The target is the biotin carboxyl carrier protein of a bacterial glutaconyl-CoA decarboxylase.

Target sequence: MWEGERLIEAQLKRGGKTQVADQSKGTPVVVPMVGKIIAVDVKVGDKVEENSQMALLEAMKMEIPVVAPVSGTIKELNVSVGQTVQADTVLAVIE

Starting minibinder: MKELFKLFLVDGRNVELVAVSEDFEELKRRARELAKEKLKDSKDKYYQINRMIKDEEGRIYEAPFLFVRKENGKVVILEFPAGVEEEEQ

Computed backbone of the complex, before any changes:
């Protein structure tokens, strides 16, 4: 039983072309698991560096940083502090 | 498809990239050793491994994959479970 391999495959399907991101706009930042947004450290128009913290997700009794997967500018921001989110939520788009 | 693992040290709201590797098992072993050697009992300081995938269209997907912390003097590893179909064929 390959739990890690199936997780990877499911994430790839959720990040697929038709459901997760606008193909013309940039890199989506997706929420990795169900949880609650307890901080948002960016706003539309901000420049971010790869690996910098964008938001803080409360899950598994931990405060988990959501980091920027690429450097760029925040084009969209789709979550707010206090919001409960699901694993396939697009938190932001970096262009 | 390209796959890369990133090891971060999380210290409160500070996130530091420690290592990057294509070899998850080696990075997991490194994280375990670092936790044993450098962490104290703290809920605010731990190691996190993210998995990053770049698809054929250049889209990047990154998510937490494993966490290593110290609790009561012991290294504790938390693997991230996701919705998974458990079929073996």
């Amino acid at each position: 039983m390959w739990e890690g391999e199936r997780l990877i495959e499911a994430q790839l399907k959720r990040g697929g072309k038709t459901q997760v991101a606008d193909q013309s706009k940039g890199t989506p930042v997706v929420v990795p698991m169900v949880g609650k947004i307890i901080a948002v450290d960016v706003k539309v128009g901000d420049k971010v560096e790869e690996n910098s913290q964008m938001a803080l997700l409360e899950a598994m009794k931990m405060e988990i940083p959501v980091v920027a997967p690429v450097s760029g500018t925040i084009k969209e921001l789709n979550v707010s502090v206090g919001q409960t989110v699901q694993a396939d939520t697009v938190l932001a788009v970096i262009e | 498809m390209k796959e890369l693992f990133k090891l971060f040290l999380v210290d409160g709201r500070n996130v530091e990239l420690v290592a990057v590797s294509e070899d998850f098992e080696e990075l997991k072993r490194r994280a375990r050793e670092l936790a044993k050697e450098k962490l104290k009992d703290s809920k605010d300081k731990y190691y996190q491994i993210n998995r990053m995938i770049k698809d054929e269209e250049g889209r990047i997907y990154e998510a937490p994959f494993l966490f290593v912390r110290k609790e009561n003097g012991k290294v504790v590893i938390l693997e991230f479970p996701a919705g998974v179909e458990e079929e073996e064929q």

Every structure and outcome here is a computed view of the interface, not a laboratory result.

## Variant 1: I60→L/L78→P/E87→Y

Binder I60, in strand 4, rests against target V70. Binder L78, in strand 5, grazes target M62, and binder E87 has no lasting contact. The variant's predicted binding parallels that of the starting design, which is retained.

The binder settles differently, with L60 brushing target T27, P28 and V70, and neither P78 nor Y87 engaged. The contacts given up appear to contribute little.

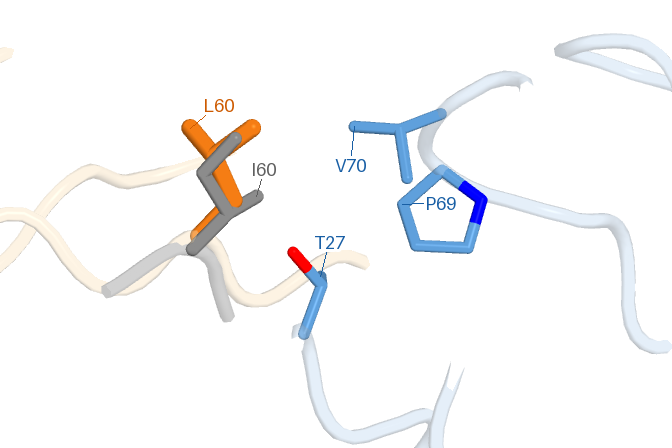
I60→L near target T27, P69 and V70, with the old side chain gray, the new one orange and target residues blue. Here and below, any dashes link polar atoms that lie close in one sampled model; some don't hold up in repeat predictions, and the text doesn't count them.

## Variant 2: K6→E

Binder K6, in strand 1, forms a salt bridge with target E50 and a hydrogen bond with target N51. What K6→E does is sharply reduce predicted binding.

No reliable bound arrangement emerges. The likely cause is charge reversal, which replaces attraction to target E50 with repulsion between two carboxylates.

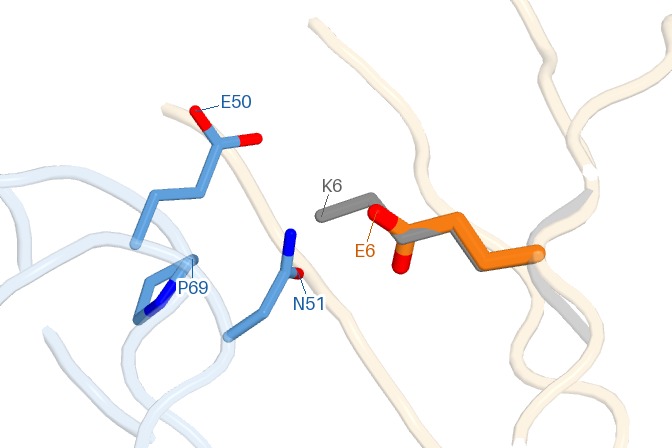
K6→E beside target E50, N51 and P69, with the variant overlaid on the earlier design's pose.

## Variant 3: R59→D

Binder R59, in strand 4, has no persistent partner on the target. Once R59→D is introduced, the modelled interaction persists essentially unaltered, and the edit is not kept.

D59 is also unpartnered, which probably explains why this charge reversal is tolerated. The binder moves, pairing its R13 with target D41 while its Y46 leaves target M62.

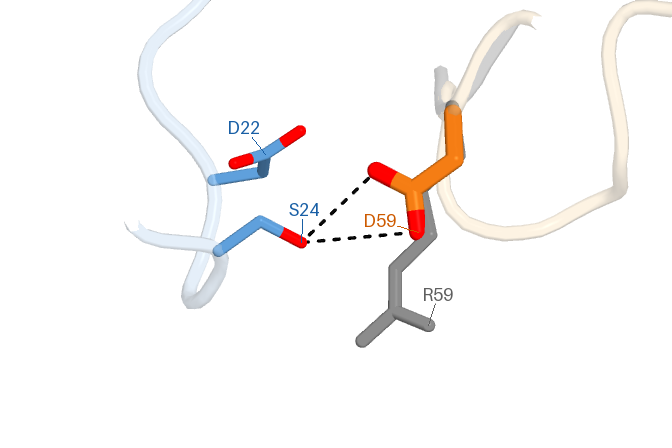
R59→D near target D22 and S24, with the old binder overlaid on the new pose.

## Variant 4: Y46→I

Binder Y46, in strand 3, lies against target M62 and hydrogen-bonds to the backbone of target E63. The variant's computed binding matches that of the starting design, which remains the best so far.

I46 makes neither contact. In an adjusted pose, binder R13 forms a salt bridge with target D41 and binder Q48 meets target P65, perhaps offsetting the loss.

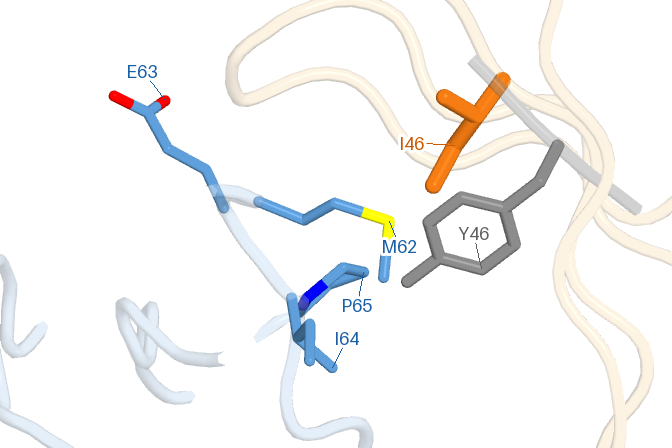
Y46→I beside target M62, E63, I64 and P65.

## Variant 5: L17→E/E86→Y/E88→V

Binder L17, in strand 2, lightly touches target N51, while E86 and E88, at the binder's C-terminal end, have no regular contacts. Together these edits are predicted to reduce binding.

E17 gains a hydrogen bond to target N51, and Y86 and V88 stay unengaged. The binder repositions, however, and its F67 loses target M60. A new hydrogen bond may not repay lost nonpolar contact, though no single edit can be blamed.

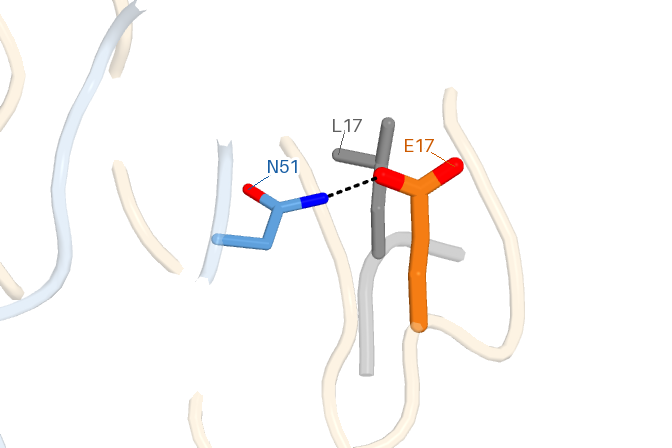
L17→E beside target N51.

## Variant 6: M52→R

Binder M52, in strand 3, makes no sustained contact with the target. Once M52→R is introduced, the predicted interaction strengthens, and this becomes the best design so far.

R52 forms a salt bridge with target E50 and a hydrogen bond to the backbone of target P69. Its long side chain and positive guanidinium group seem well suited to serving both partners. Along the same strand, binder Q48 now hydrogen-bonds to the backbone of target P65 and lies against that residue, while binder I53 meets target I8.

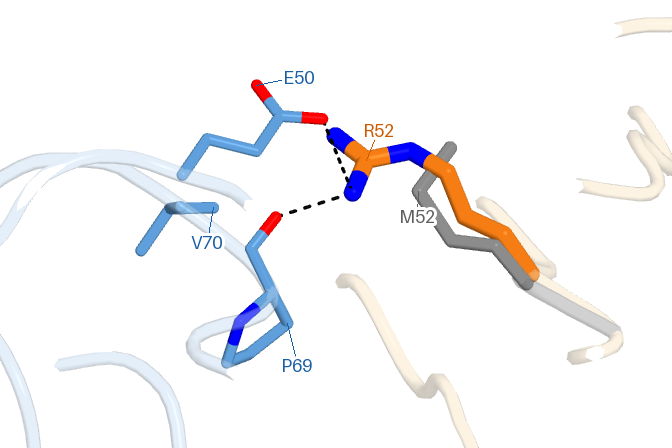
M52→R beside target E50, P69 and V70.

## Variant 7: F8→Y/V15→I/R52→K

Binder F8, in strand 1, contacts target N51 and V67, and binder V15, in strand 2, contacts target P65. Binder R52 links target E50 and the P69 backbone. In the prediction, this variant underperforms the best design so far.

All three replacements keep their partners, and Y8 adds a hydrogen bond to target N51. Elsewhere, binder F65 gains target E5 and I8, while binder F67 loses target M33. These contacts do not clearly explain the decline.

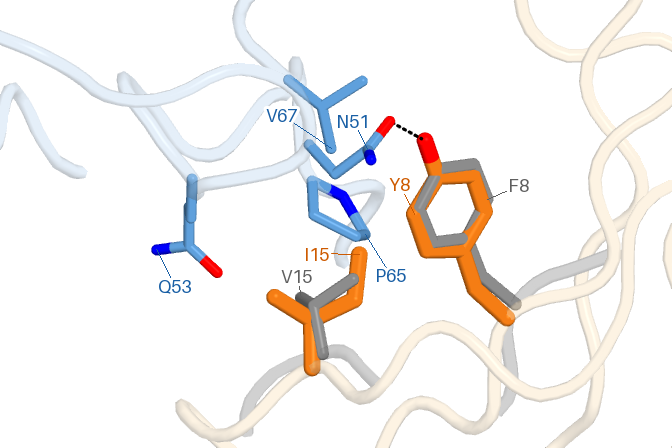
V15→I and F8→Y among target N51, Q53, P65 and V67.

## Variant 8: R51→K/R52→K/P64→N

Binder R51, in strand 3, lies along target E5 and I8 and hydrogen-bonds to the E5 backbone. Binder R52 holds target E50 and P69, and binder P64, in strand 4, touches target P32. The effect of these edits is to reduce modelled binding.

K52 and N64 preserve their contacts, but K51 lets go. As the binder shifts, its Q48 loses target P65 and its I53 loses target I8. A looser strand 3 may be responsible, suggesting that conserving charge is not enough, although the edits are not separated.

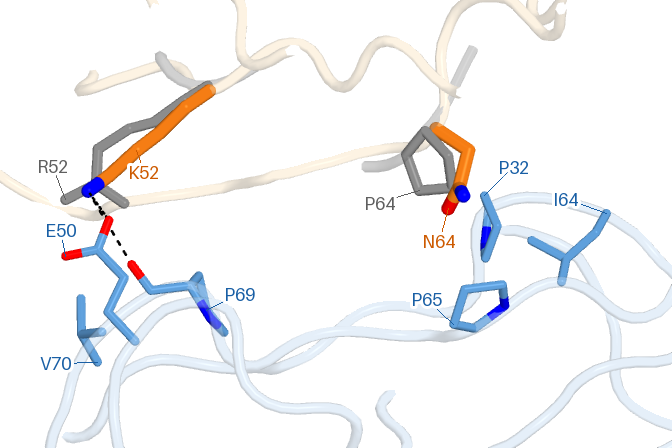
R52→K and P64→N near target P32, E50, P69 and V70.

## Variant 9: R51→F/P64→F/F80→Y

Binder R51 contacts target E5 and I8, binder P64 touches target P32, and binder F80, in strand 5, rests on target M33. Once these edits are introduced, the computed interaction weakens greatly.

The variant has no dependable placement on the target. Two new aromatic rings may crowd the interface, and phenylalanine cannot replace arginine's side-chain hydrogen bonding, but the individual effects are unknown.

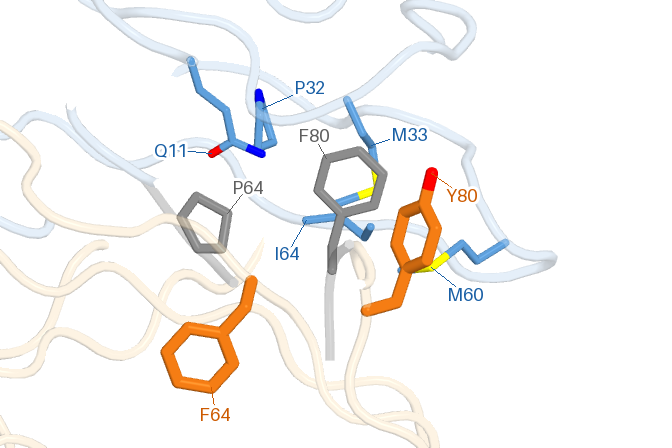
F80→Y and P64→F near target P32, M33, M60 and I64, with the variant overlaid on the earlier design's pose.

## Variant 10: K36→R/R52→M/I60→V

Binder K36, in helix 1, has no stable target contact. Binder R52 engages target E50 and P69, and binder I60 meets target V70. The variant's predicted binding falls far below that of the best design so far.

R36 and M52 are unengaged, and V60 only skims target T27, P28, P69 and V70. Hydrogen bonds from binder Q48 to target P65 and from binder Y61 to target Q23 disappear. Removing R52 is the likeliest cause, since adding it alone helped.

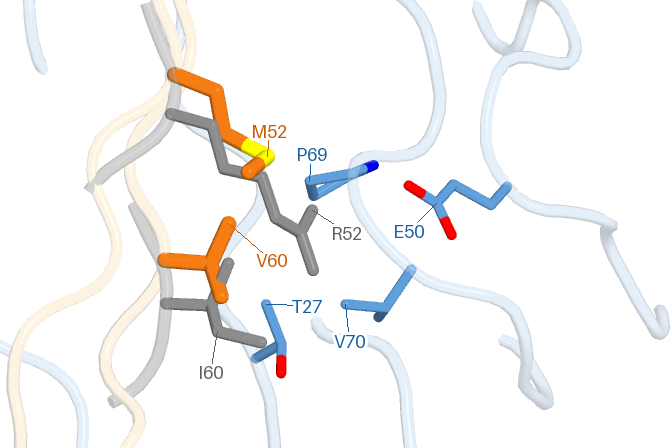
I60→V and R52→M near target T27, E50, P69 and V70.

## Variant 11: Y46→M/Q48→M/F80→Y

Binder Y46 and Q48 hydrogen-bond to the backbone of target E63 and P65, respectively, with Q48 also leaning on P65. Binder F80 contacts target M33. What these edits do is boost predicted binding, and all three are carried forward.

In a changed pose, M46 lies against target I64, M48 against P65, and Y80 against both M33 and M60. Binder R69 also reaches target M62. Flexible methionines plausibly fit this nonpolar surface well enough to outweigh the lost hydrogen bonds, but the credit belongs to the set.

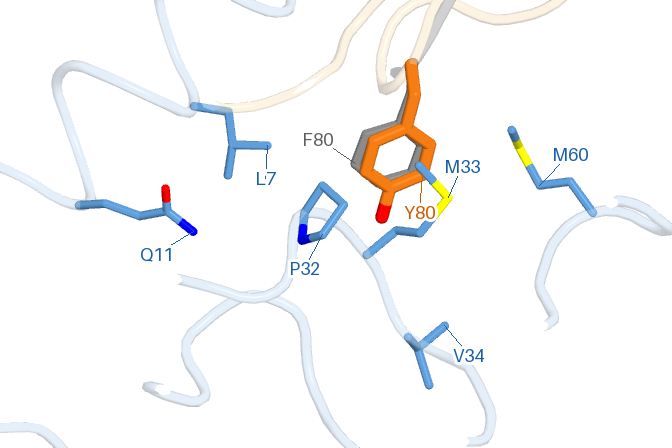
F80→Y near target P32, M33, V34 and M60.

## Variant 12: P64→A

Binder P64 sits against target P32. Once P64→A is introduced, the modelled interaction strengthens, giving a new best design so far.

A64 keeps that contact, binder A63 joins it, and binder Y61 meets target P28. Binder V15 and R59 release target Q53 and Q23, respectively. Removing proline's backbone constraint without adding bulk may let strand 4 settle more closely. That would fit the poorer variants containing the larger N64 or F64, though both carried other edits.

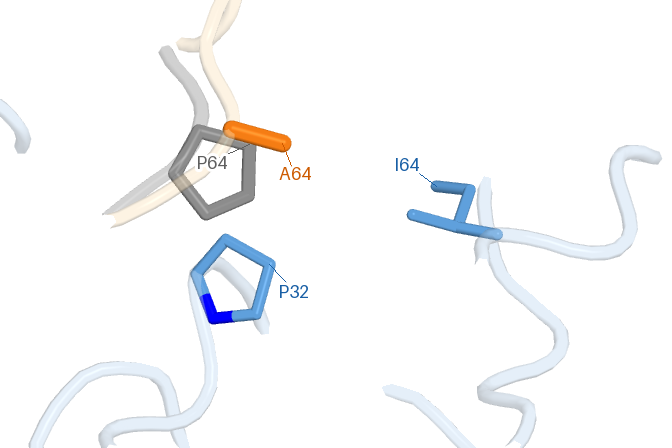
P64→A beside target P32 and I64.

## Variant 13: D44→K

Binder D44 lies in a loop and has no consistent target contact. The D44→K variant's computed binding parallels that of the best design so far, so the edit is dropped.

K44 touches target E63 without forming a salt bridge. Binder Y61 trades target P28 for V30, and binder Y80 loses target M60. Bringing opposite charges close apparently does not guarantee a benefit.

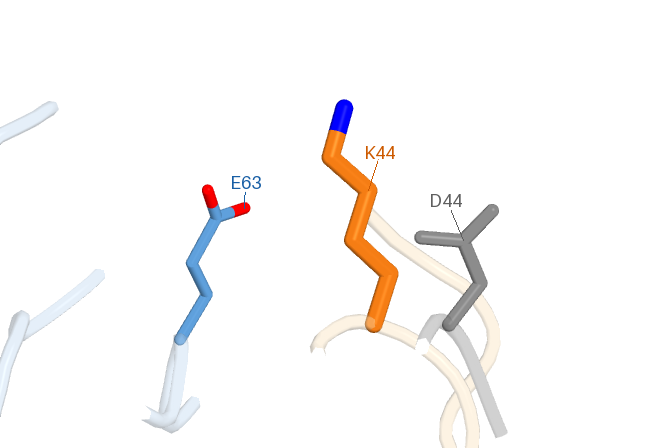
D44→K beside target E63.

## Variant 14: R59→K/I60→V/A82→E

Binder R59 and the loop residue A82 have no lasting partners, while binder I60 skims target T27, P28, P69 and V70. These edits leave predicted binding about as it was, and are not kept.

K59 hydrogen-bonds to the backbone of target A21 and G26 and touches target P28. V60 settles on target V70, and E82 stays free. The new hydrogen bonds may do little more than replace bonds to water.

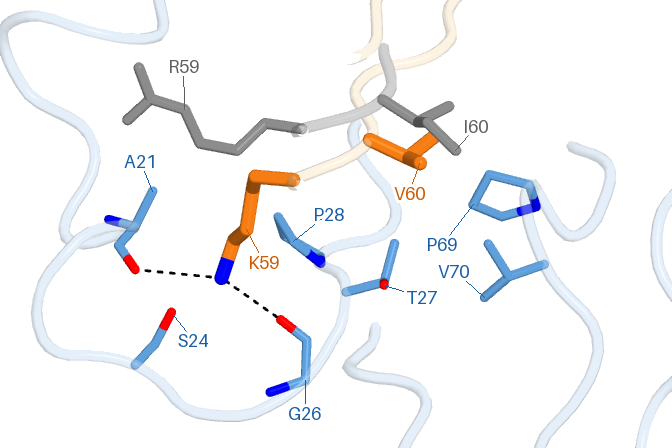
R59→K and I60→V near target A21, G26, P28 and V70.

## Variant 15: A82→E

Binder A82, in the loop after strand 5, does not engage the target. Once A82→E is introduced alone, the expected interaction is essentially unchanged, and alanine stays.

E82 finds no partner either, so its charge probably faces solvent.

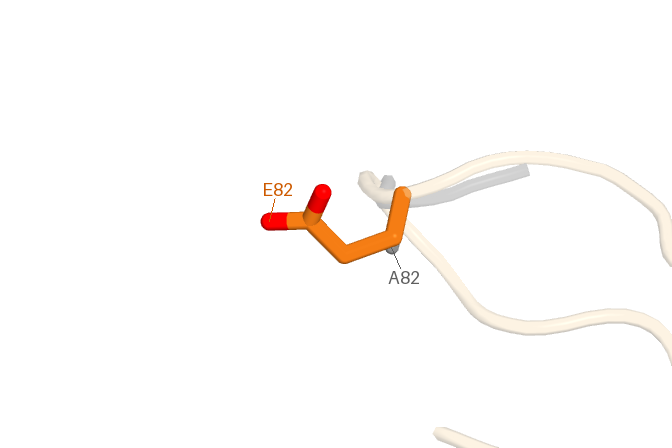
A82→E, with the old binder overlaid on the new pose and no target residue near enough to draw.

## Variant 16: F8→Q/R52→W/I53→Q

Binder F8 covers target N51 and V67, binder R52 bonds to target E50 and P69, and binder I53 contacts target I8. The variant's predicted binding lags far behind that of the best design so far.

Q8 hydrogen-bonds to target N51 but gives up V67, W52 merely grazes target E50 and P69, and Q53 disengages. The binder moves, bringing its V15 to target V67 and its I60 to target V70. These gains probably cannot replace the salt bridge and nonpolar contacts lost together.

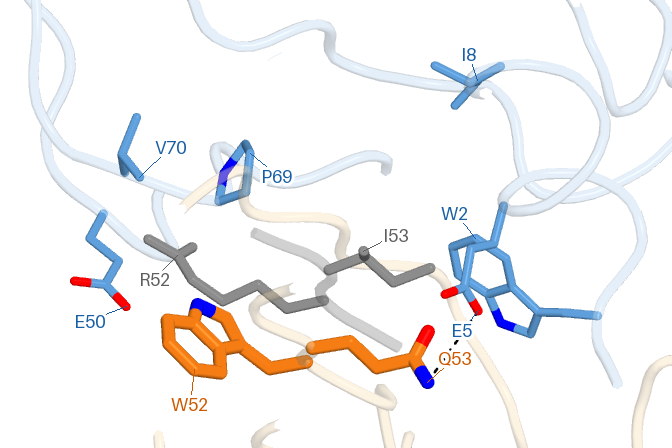
R52→W and I53→Q near target I8, E50, P69 and V70.

## Variant 17: R59→K

Binder R59 has no regular partner in the best design so far. What R59→K does alone is leave modelled binding much as it was, so arginine stays.

K59 touches target P28 without the backbone hydrogen bonds seen in variant 14. This position seems peripheral, having tolerated both lysine and aspartate.

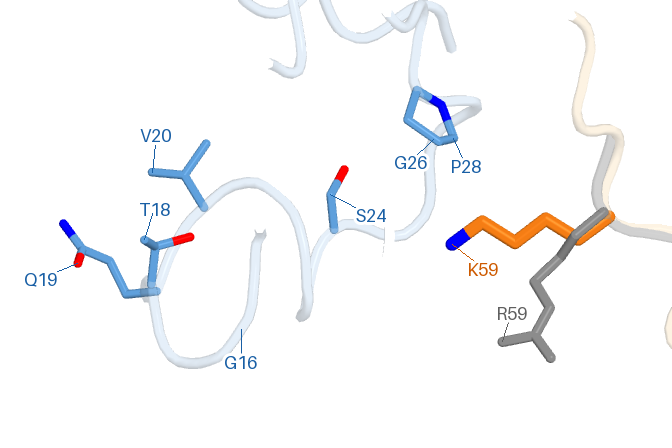
R59→K near target S24, G26 and P28.

## Variant 18: R59→K/I60→V/L78→I

Binder R59 is unpartnered, binder I60 brushes the surface around target V70, and binder L78 now rests on target M62. Once these edits are introduced, the predicted interaction remains about the same, and none is kept.

K59 meets target P28, V60 meets target V70, and I78 spans target M60 and M62. Exchanges among such similar side chains probably alter the overall fit too little to matter.

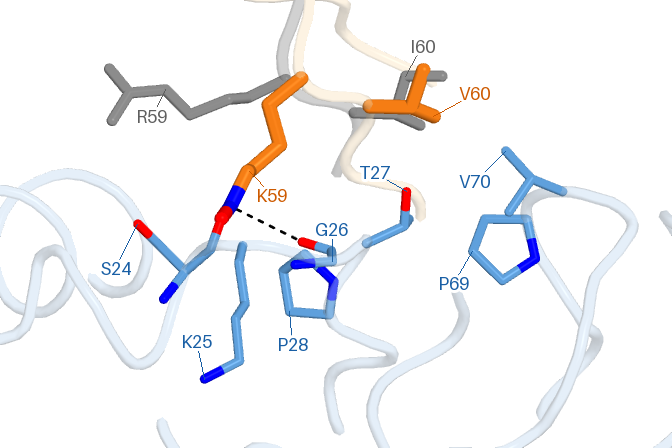
R59→K and I60→V near target T27, P28, P69 and V70.

## Variant 19: E62→D

Binder E62, in strand 4, lies against target P69. The E62→D variant's computed binding is far weaker than that of the best design so far.

D62 still touches target P69, while binder Y61 loses target P28. That loss was tolerated in variant 13, where Y61 found another partner, so the contacts do not readily explain a drop this large. The shorter side chain may place its charge less favorably, or aspartate may suit the strand poorly.

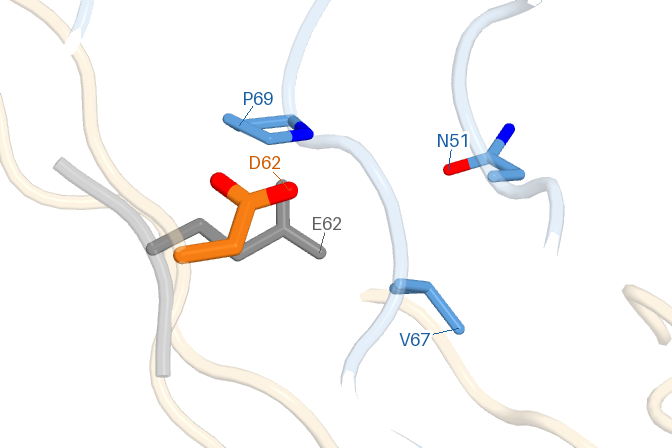
E62→D near target N51, V67 and P69.

## What the target favors

The best design overall is variant 12, which carries Y46→M/Q48→M/M52→R/P64→A/F80→Y. It is predicted to bind far better than the starting design, with a confidently modelled interface.

Final sequence: MKELFKLFLVDGRNVELVAVSEDFEELKRRARELAKEKLKDSKDKMYMINRRIKDEEGRIYEAAFLFVRKENGKVVILEYPAGVEEEEQ

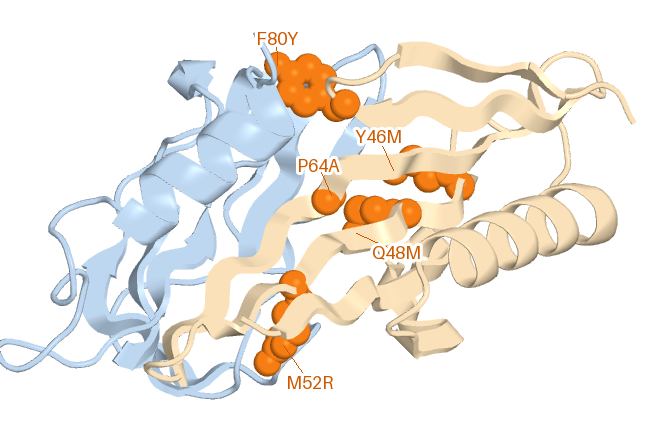
The whole final complex, with the target pale blue, the binder pale orange and side chains that differ from the start shown as orange spheres.

The predictions favor positive charge around target E50, supplied by binder K6 and R52, which also hydrogen-bond to target N51 and the P69 backbone, respectively. Lysine at binder position 52 keeps the same contacts, but appears only in weaker variants with several edits.

The remaining interface favors mostly nonpolar contact. Binder F67 and Y80 cover target M33 and M60, while binder F67, R69 and L78 meet target M62. Binder M46 and F67 contact target I64, and binder V10, V15 and M48 surround target P65. Binder F8 covers target V67, and binder R51 and I53 lie against target I8. Strand 4 does best with a small alanine at position 64, facing target P32, and a full-length glutamate at 62, beside target P69.

The predictions argue against an acid at binder position 6, an uncharged residue at 52 and aspartate at 62. Less certainly, they disfavor replacing R51, adding bulk at 64, or putting glutamine at 8 and 53. Binder positions 44, 59, 60 and 82 tolerate the changes tried but offer no predicted gain.